The target is the transcription factor NusA N-terminal domain-containing protein from an Actinomycetota bacterium.

Target sequence: MKLGSDIKQAIESLALDKGVDVDSMYEALVSAFRSAYMRIPGAAEEARVTLDPDSGEITVYAQELDVDGNVIKEWEPDISDSDLEE

Starting minibinder: SEEYKEEYKELKEEFKEEFKELMEAAGIDDEELKEEAEEAFDELAEEAVEEDIDPDNLKAVFKIALAFMLMDLPKFVKLAMKELLKIIAKNQ

In silico complex, binder last:
């Protein structure tokens, strides 16, 4: 599928137009998706998000941390349209 | 501002049409998907009004939203793009 290349072009075009670092733009996107996940009722207390720049795939990893802040469990949560109703 | 409102209106209508064209090119005939995407562009324009987003930045966010909504849940993409607009607003 070529949508990943369209996503990459859109991100790189925005970074170029604004004179900002492409990596900073990717970081903002990842942060935005993480924030979106954290707003879903029932979301885990911690999460990390990855964006595959080649496929455009967003993956959310819900996390359980111990008292020292180490990740002890990680899973991909099930996100559905019904969970996203405001 | 009022001058931004007119630009936001033009942008959201442009991108609704572009998304429809992408659906047609992909062979997707899904009225619910189209309605969810249109609602997303409407809501993002409304968020841009609240955050006083530079129209060039809103256009860029719309390009990103367009690319993601065929691959991911439109409602999740919408929520993420609202968060992105808030991040952009803090840095304007």
């Amino acid at each position: 599928m070529k949508l990943g290349s369209d996503i990459k072009q859109a991100i790189e075009s925005l970074a170029l137009d604004k004179g900002v670092d492409v990596d900073s733009m990717y970081e903002a996107l990842v942060s935005a998706f993480r924030s979106a996940y954290m707003r879903i009722p029932g979301a885990a207390e911690e999460a990390r998000v990855t964006l595959d720049p080649d496929s455009g795939e967003i993956t959310v990893y819900a996390q359980e941390l111990d008292v020292d802040g180490n990740v002890i469990k990680e899973w991909e949560p099930d996100i559905s349209d019904s969970d996203l109703e405001e | 501002s009022e001058e931004y409102k007119e630009e936001y209106k033009e942008l959201k209508e442009e991108f609704k049409e572009e998304f429809k064209e992408l659906m047609e090119a992909a062979g997707i005939d899904d009225e619910e998907l189209k309605e969810e995407a249109e609602e997303a562009f409407d809501e993002l324009a409304e968020e841009a009004v609240e955050e006083d987003i530079d129209p060039d930045n809103l256009k860029a966010v719309f390009k990103i939203a367009l690319a993601f909504m065929l691959m991911d849940l439109p409602k999740f993409v919408k929520l993420a793009m609202k968060e992105l607009l808030k991040i952009i607003a803090k840095n304007q």

All structures and outcomes here are computed predictions about the interface, not measurements.

Problem: In the starting design, the first parent, binder Asn57 grazes target Leu14 and Lys18, while loop residue Asp72 grazes target Ile58. What does N57D/D72M do?

Solution: It brings a predicted gain and becomes the parent. Asp57 packs on target Leu14 and forms a salt bridge with Lys18, though near the like-charged Asp17. Met72 settles against target Phe33 and Ile58, which probably suit it better than a carboxylate. Either substitution could be responsible.

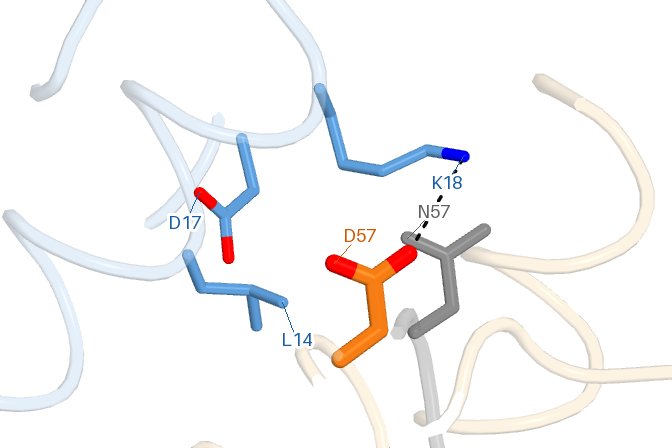
N57D beside target Leu14, Asp17 and Lys18, with the old side chain gray, the new one orange and target residues blue. The close-ups each come from a single predicted structure, whose polar contacts are dashed; the description keeps to bonds found in a majority of the models.

Problem: Binder Leu70 has no steady contact, and loop residue Leu73 rests on target Ile79, Ser80 and Leu84. How does L70F/L73I fare?

Solution: The prediction is about level, so the parent stays. Phe70 finds no steady partner either. Ile73 keeps leucine's contacts and adds target Asp81, suggesting that either shape fits.

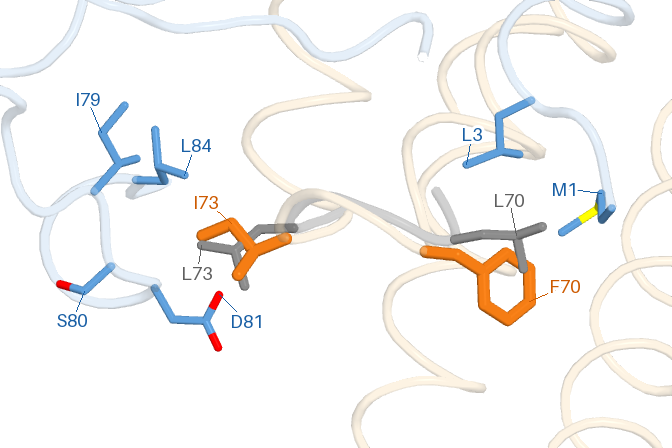
L70F/L73I with target Met1, Leu3, Ile79, Ser80, Asp81 and Leu84.

Problem: Binder Asp57, in helix 3, pairs with target Lys18 near Leu14 and Asp17. What follows from D57S?

Solution: No real change is predicted, and the parent stands. Ser57 only brushes target Leu14 and Lys18, while binder Asp54 takes over the salt bridge, perhaps compensating. Asp57 appears dispensable, which points toward Met72 as the source of the earlier gain.

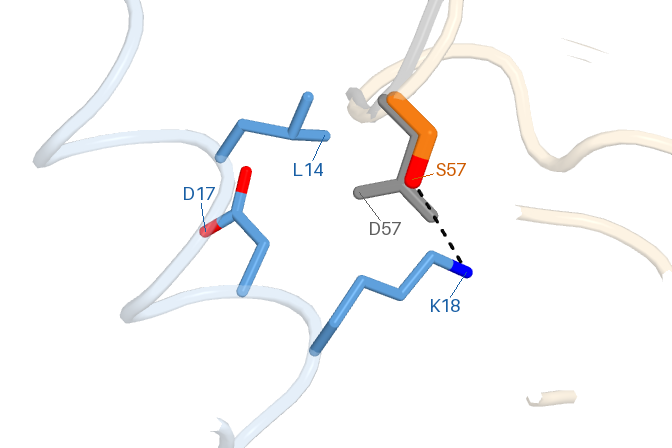
D57S with target Leu14, Asp17 and Lys18.

Problem: Binder Val61 skims target Leu14. Phe76, in helix 4, nestles among target Phe33, Ala36, Tyr37, Ile40, Val60, Ile79 and Leu84. What happens with V61I/F76D?

Solution: A large predicted loss rules this mutant out. It cannot be placed reliably on the target, so its contacts are unknown. The likely cause is the cost of burying a charge in a hydrophobic pocket, though the substitutions are not separated.

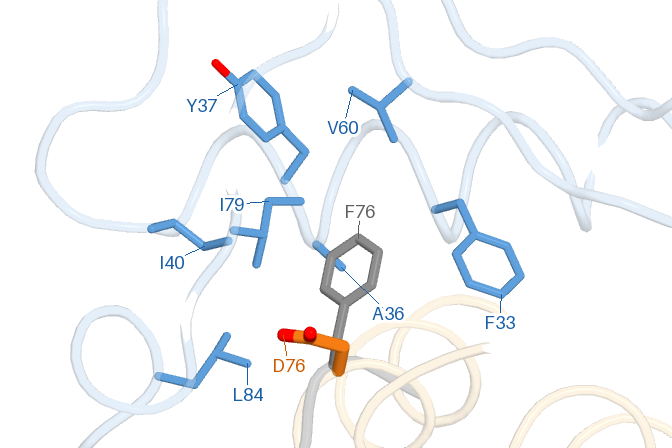
F76D, overlaid on the parent's pose, with target Phe33, Ala36, Tyr37, Ile40, Val60, Ile79 and Leu84.

Problem: Binder Phe76 occupies that pocket, with Leu73 nearby on target Ile79, Ser80 and Leu84. How does L73R/F76W compare?

Solution: The result is a predicted loss, and the parent is kept. Arg73 forms a salt bridge with target Asp81 but leaves Ile79 and Ser80. Trp76 no longer reaches target Val60 or Ile79. The larger ring may fit poorly, or the salt bridge may not repay the lost packing.

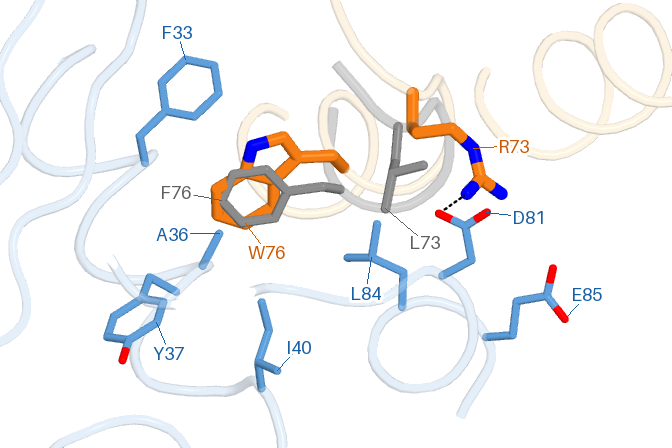
L73R/F76W with target Phe33, Ala36, Tyr37, Ile40, Asp81, Leu84 and Glu85.

Problem: Near the end of helix 4, binder Asn91 makes glancing contact with target Lys18. What does N91L do?

Solution: This single substitution yields a predicted gain and is carried forward. Leu91 packs against target Lys18 and Val20. Lysine has a long hydrocarbon stem beneath its charge, and leucine probably covers that stem and the valine better than a polar amide does.

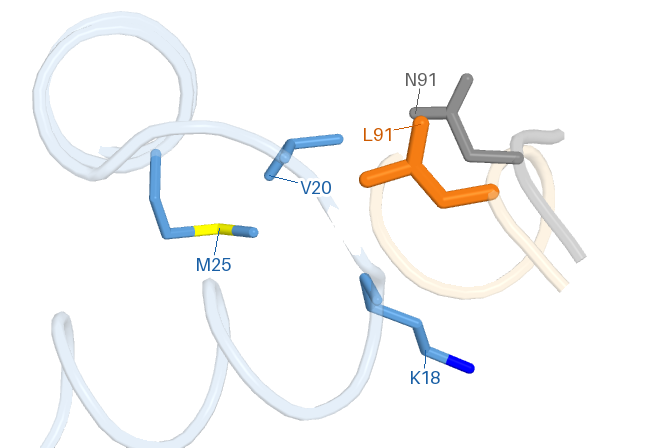
N91L with target Lys18, Val20 and Met25.

Problem: Binder Leu91 now lies on target Lys18 and Val20, and the terminal Gln92 hydrogen-bonds to that lysine. What comes of L91D/Q92Y?

Solution: A loss is predicted, so both are discarded. Asp91 holds no steady contact, despite the nearby positive charge. Tyr92 trades the hydrogen bond for packing on target Lys18, Val20 and Met25, and binder Met71 leaves target Leu3. The result fits a preference for nonpolar contact at 91, although Tyr92 may share the blame.

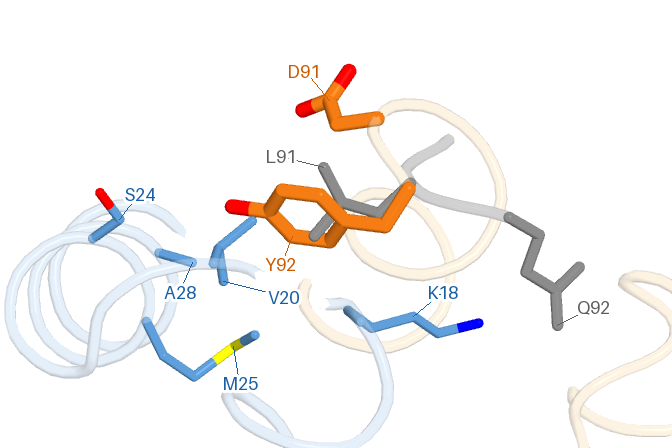
L91D/Q92Y with target Lys18, Val20, Ser24, Met25 and Ala28.

Problem: In helix 3, binder Phe68 meets target Ile7, Phe33 and Ile58. In helix 4, binder Leu84 meets target Ala28 and Leu29. What is the effect of F68L/L84F?

Solution: A predicted gain makes this mutant the parent. Leu68 keeps the same partners, while Phe84 spreads across target Leu14, Met25, Ala28, Leu29 and Ala32. Binder Ile64 and Met81 also reach target Leu29, the methionine leaving Phe33. The ring plausibly fills spare hydrophobic space, but Leu68 may help it settle.

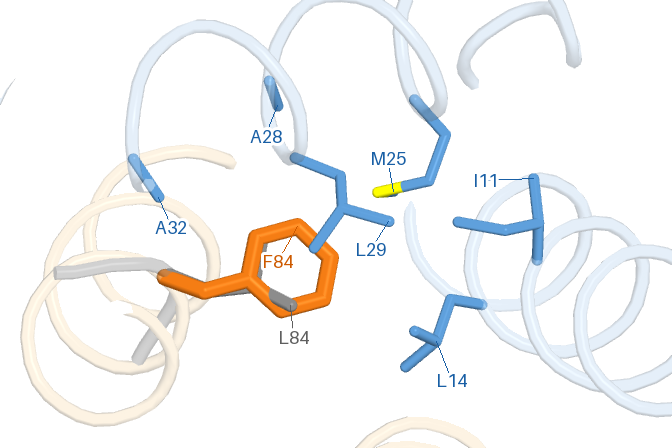
L84F with target Ile11, Leu14, Met25, Ala28, Leu29 and Ala32.

Problem: Binder Ala60 sits against target Ala10 and Leu14, and Leu68 against target Ile7, Phe33 and Ile58. Where does A60Y/L68V lead?

Solution: It leads to a predicted loss and is dropped. Tyr60 adds target Ser13, but Val68 loses target Ile7. Valine may be too short to span this patch, though tyrosine's bulk could also matter.

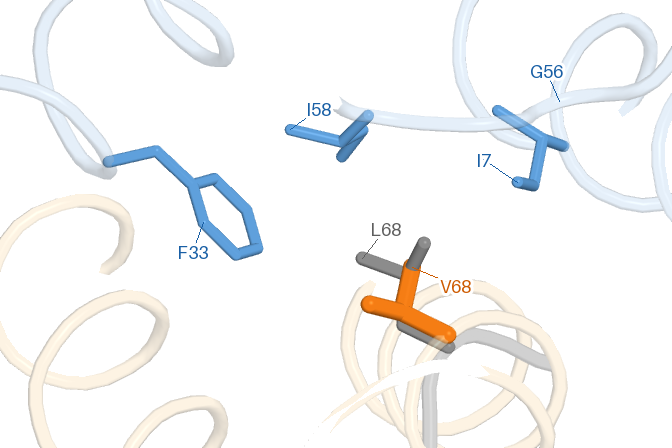
L68V with target Ile7, Phe33, Gly56 and Ile58.

Problem: Binder Val61 lightly touches target Leu14, and Leu79 rests on target Ala36. How does V61I/L79Y fare?

Solution: With neither gain nor loss predicted, the parent remains. Ile61 is as peripheral as valine. Tyr79 packs on target Leu84 and Glu86, hydrogen-bonding to the former's backbone and to the latter. Its departure from target Ala36, and binder Phe76's from target Ile40, may offset this. V61I seems tolerated, further implicating Asp76 in the earlier large loss.

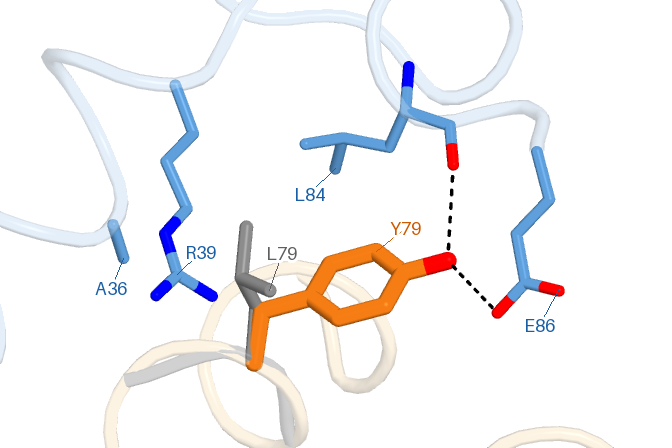
L79Y with target Ala36, Arg39, Leu84 and Glu86.

Problem: Binder Ala60 contacts target Ala10 and Leu14, while Ile87 in helix 4 covers target Ala28 and Ala32. What does A60Y/I87Y do?

Solution: The prediction hardly moves, and neither substitution is kept. Tyr60 again adds target Ser13. Tyr87 shifts to target Met25 and Ala28, and both it and binder Phe84 lose target Ala32, so contacts seem mostly to be exchanged. Tolerance of Tyr60 here makes Val68 the likelier cause of the A60Y/L68V loss.

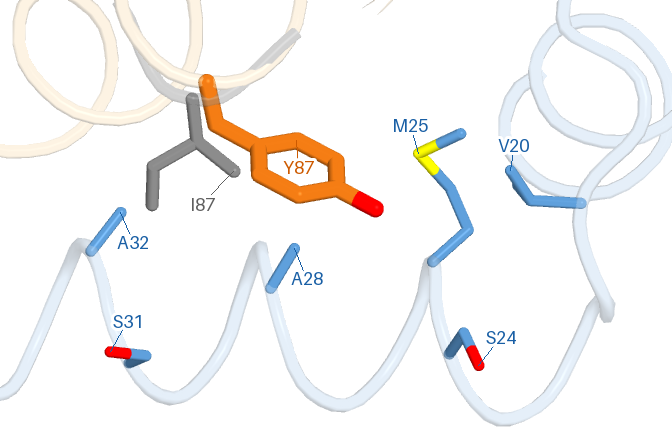
I87Y with target Val20, Ser24, Met25, Ala28, Ser31 and Ala32.

Problem: Binder Leu70 now touches target Met1, and Phe76 fills the pocket around target Phe33 and Tyr37. What happens with L70F/F76A?

Solution: The mutant is predicted to be roughly even with the parent, which stays. Phe70 brushes target Leu3, and Ala76 only grazes target Phe33 and Leu84. Binder Leu79 moves from target Ala36 to Leu84. The contacts do not explain why losing so much packing costs so little. Apparently the pocket accepts a small nonpolar residue more readily than a charge.

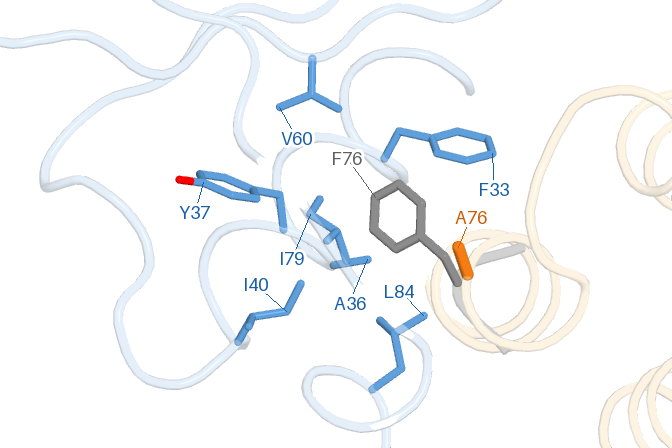
F76A with target Phe33, Ala36, Tyr37, Ile40, Val60, Ile79 and Leu84.

Problem: Binder Ala67 lies against target Leu3 and Ile7, beside Leu68 on target Ile7, Phe33 and Ile58. How does A67S/L68M compare?

Solution: It is a predicted tie, leaving the parent in place. Both positions keep their partners. Serine is nearly as small as alanine, and methionine, like leucine and phenylalanine, seems long enough to reach target Ile7.

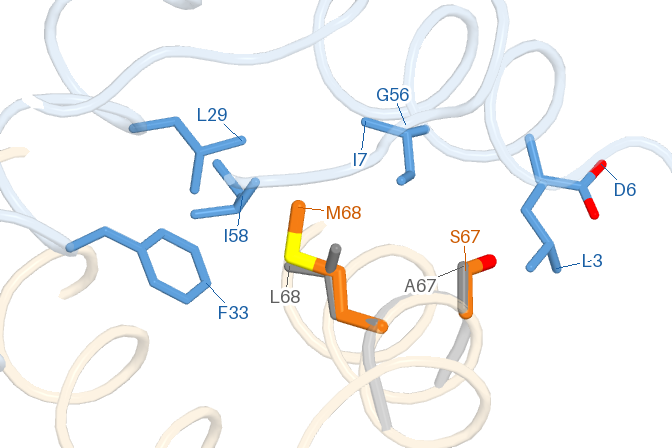
A67S/L68M with target Leu3, Asp6, Ile7, Leu29, Phe33, Gly56 and Ile58.

Problem: Binder Asp57 lies by target Leu14, Asp17 and Lys18, and Lys75 in helix 4 leans on target Leu84. What follows from D57N/K75R?

Solution: Little difference is predicted, so the parent continues. Asn57 gives up the salt bridge but replaces repulsion from target Asp17 with a hydrogen bond, plausibly an even trade. Arg75 packs much as lysine does.

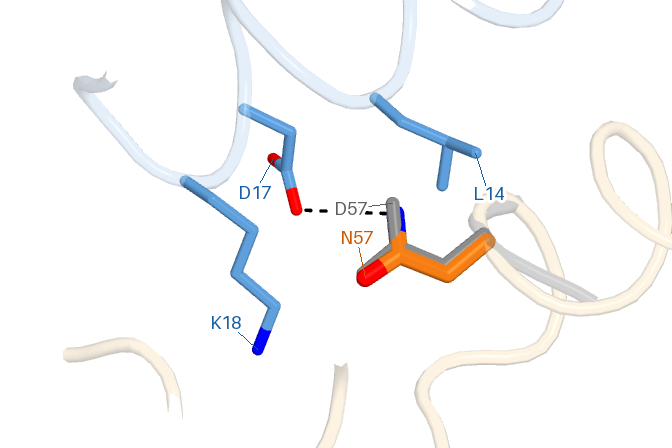
D57N with target Leu14, Asp17 and Lys18.

Problem: In helix 2, binder Glu32 sits near the like-charged target Asp81. What does E32Q do?

Solution: The predicted effect is neutral, and it is not adopted. Gln32 hydrogen-bonds to target Asp81, but water may screen this site enough that neither the repulsion nor the bond matters much.

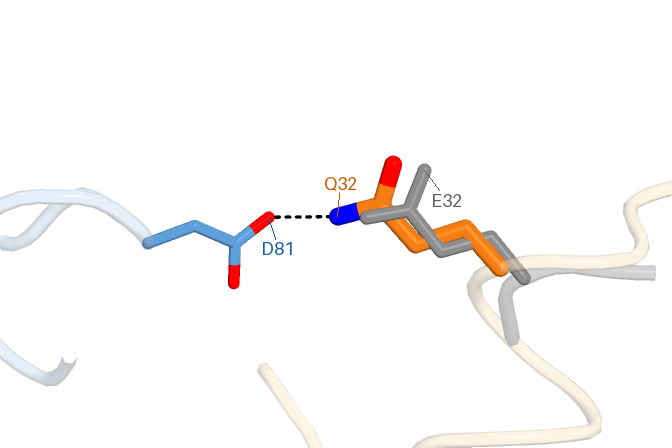
E32Q with target Asp81.

Problem: Binder Ile88, in helix 4, packs against target Leu14 and Lys18. How does I88L fare?

Solution: No clear gain or loss is predicted, and the parent holds. Leu88 keeps target Leu14, adds Met25 and makes a backbone hydrogen bond to Lys18. The two isomers probably bury similar surface.

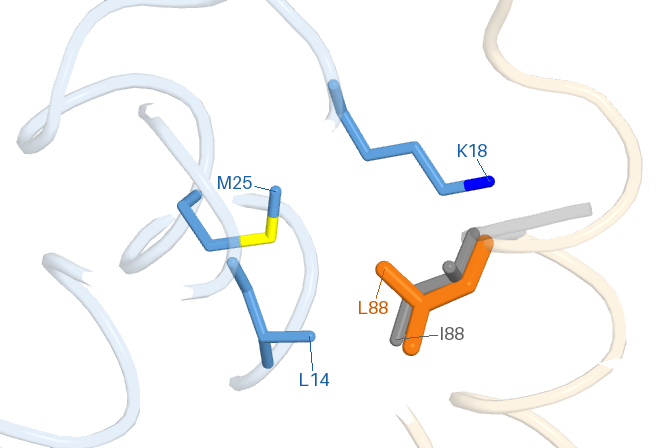
I88L with target Leu14, Lys18 and Met25.

The best design carries N57D/F68L/D72M/L84F/N91L, a large predicted gain over the start, with a confidently modelled interface.

Final sequence: SEEYKEEYKELKEEFKEEFKELMEAAGIDDEELKEEAEEAFDELAEEAVEEDIDPDDLKAVFKIALALMLMMLPKFVKLAMKEFLKIIAKLQ

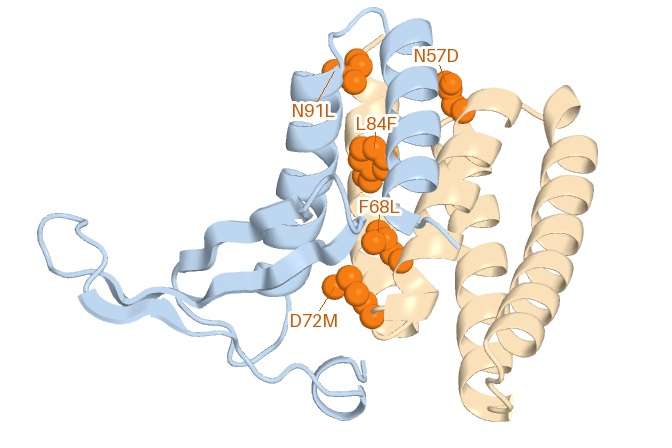
The final complex, with the target pale blue, the binder pale orange and side chains that differ from the start as orange spheres.

The predictions favor nonpolar coverage of this target by binder helices 3 and 4 and the loop between them. Leucine at binder 91, against target Lys18, is the one gain traced to a single substitution. Within paired substitutions, the predictions also favor methionine at 72, against target Phe33 and Ile58, and phenylalanine at 84, between target Leu14, Met25 and Leu29. Binder 68 appears to need a hydrophobic side chain long enough to reach target Ile7. Phenylalanine at 76 packs extensively, although a mutant with alanine there holds level.

The predicted losses argue against aspartate at binder 76 or 91, valine at 68, and Arg73 combined with Trp76, though each comes from a double mutant. New hydrogen bonds from binder 32, 57 or 79 bring no predicted gain, so the best-supported approach is to match uncharged side chains of suitable size to the target's hydrophobic surface.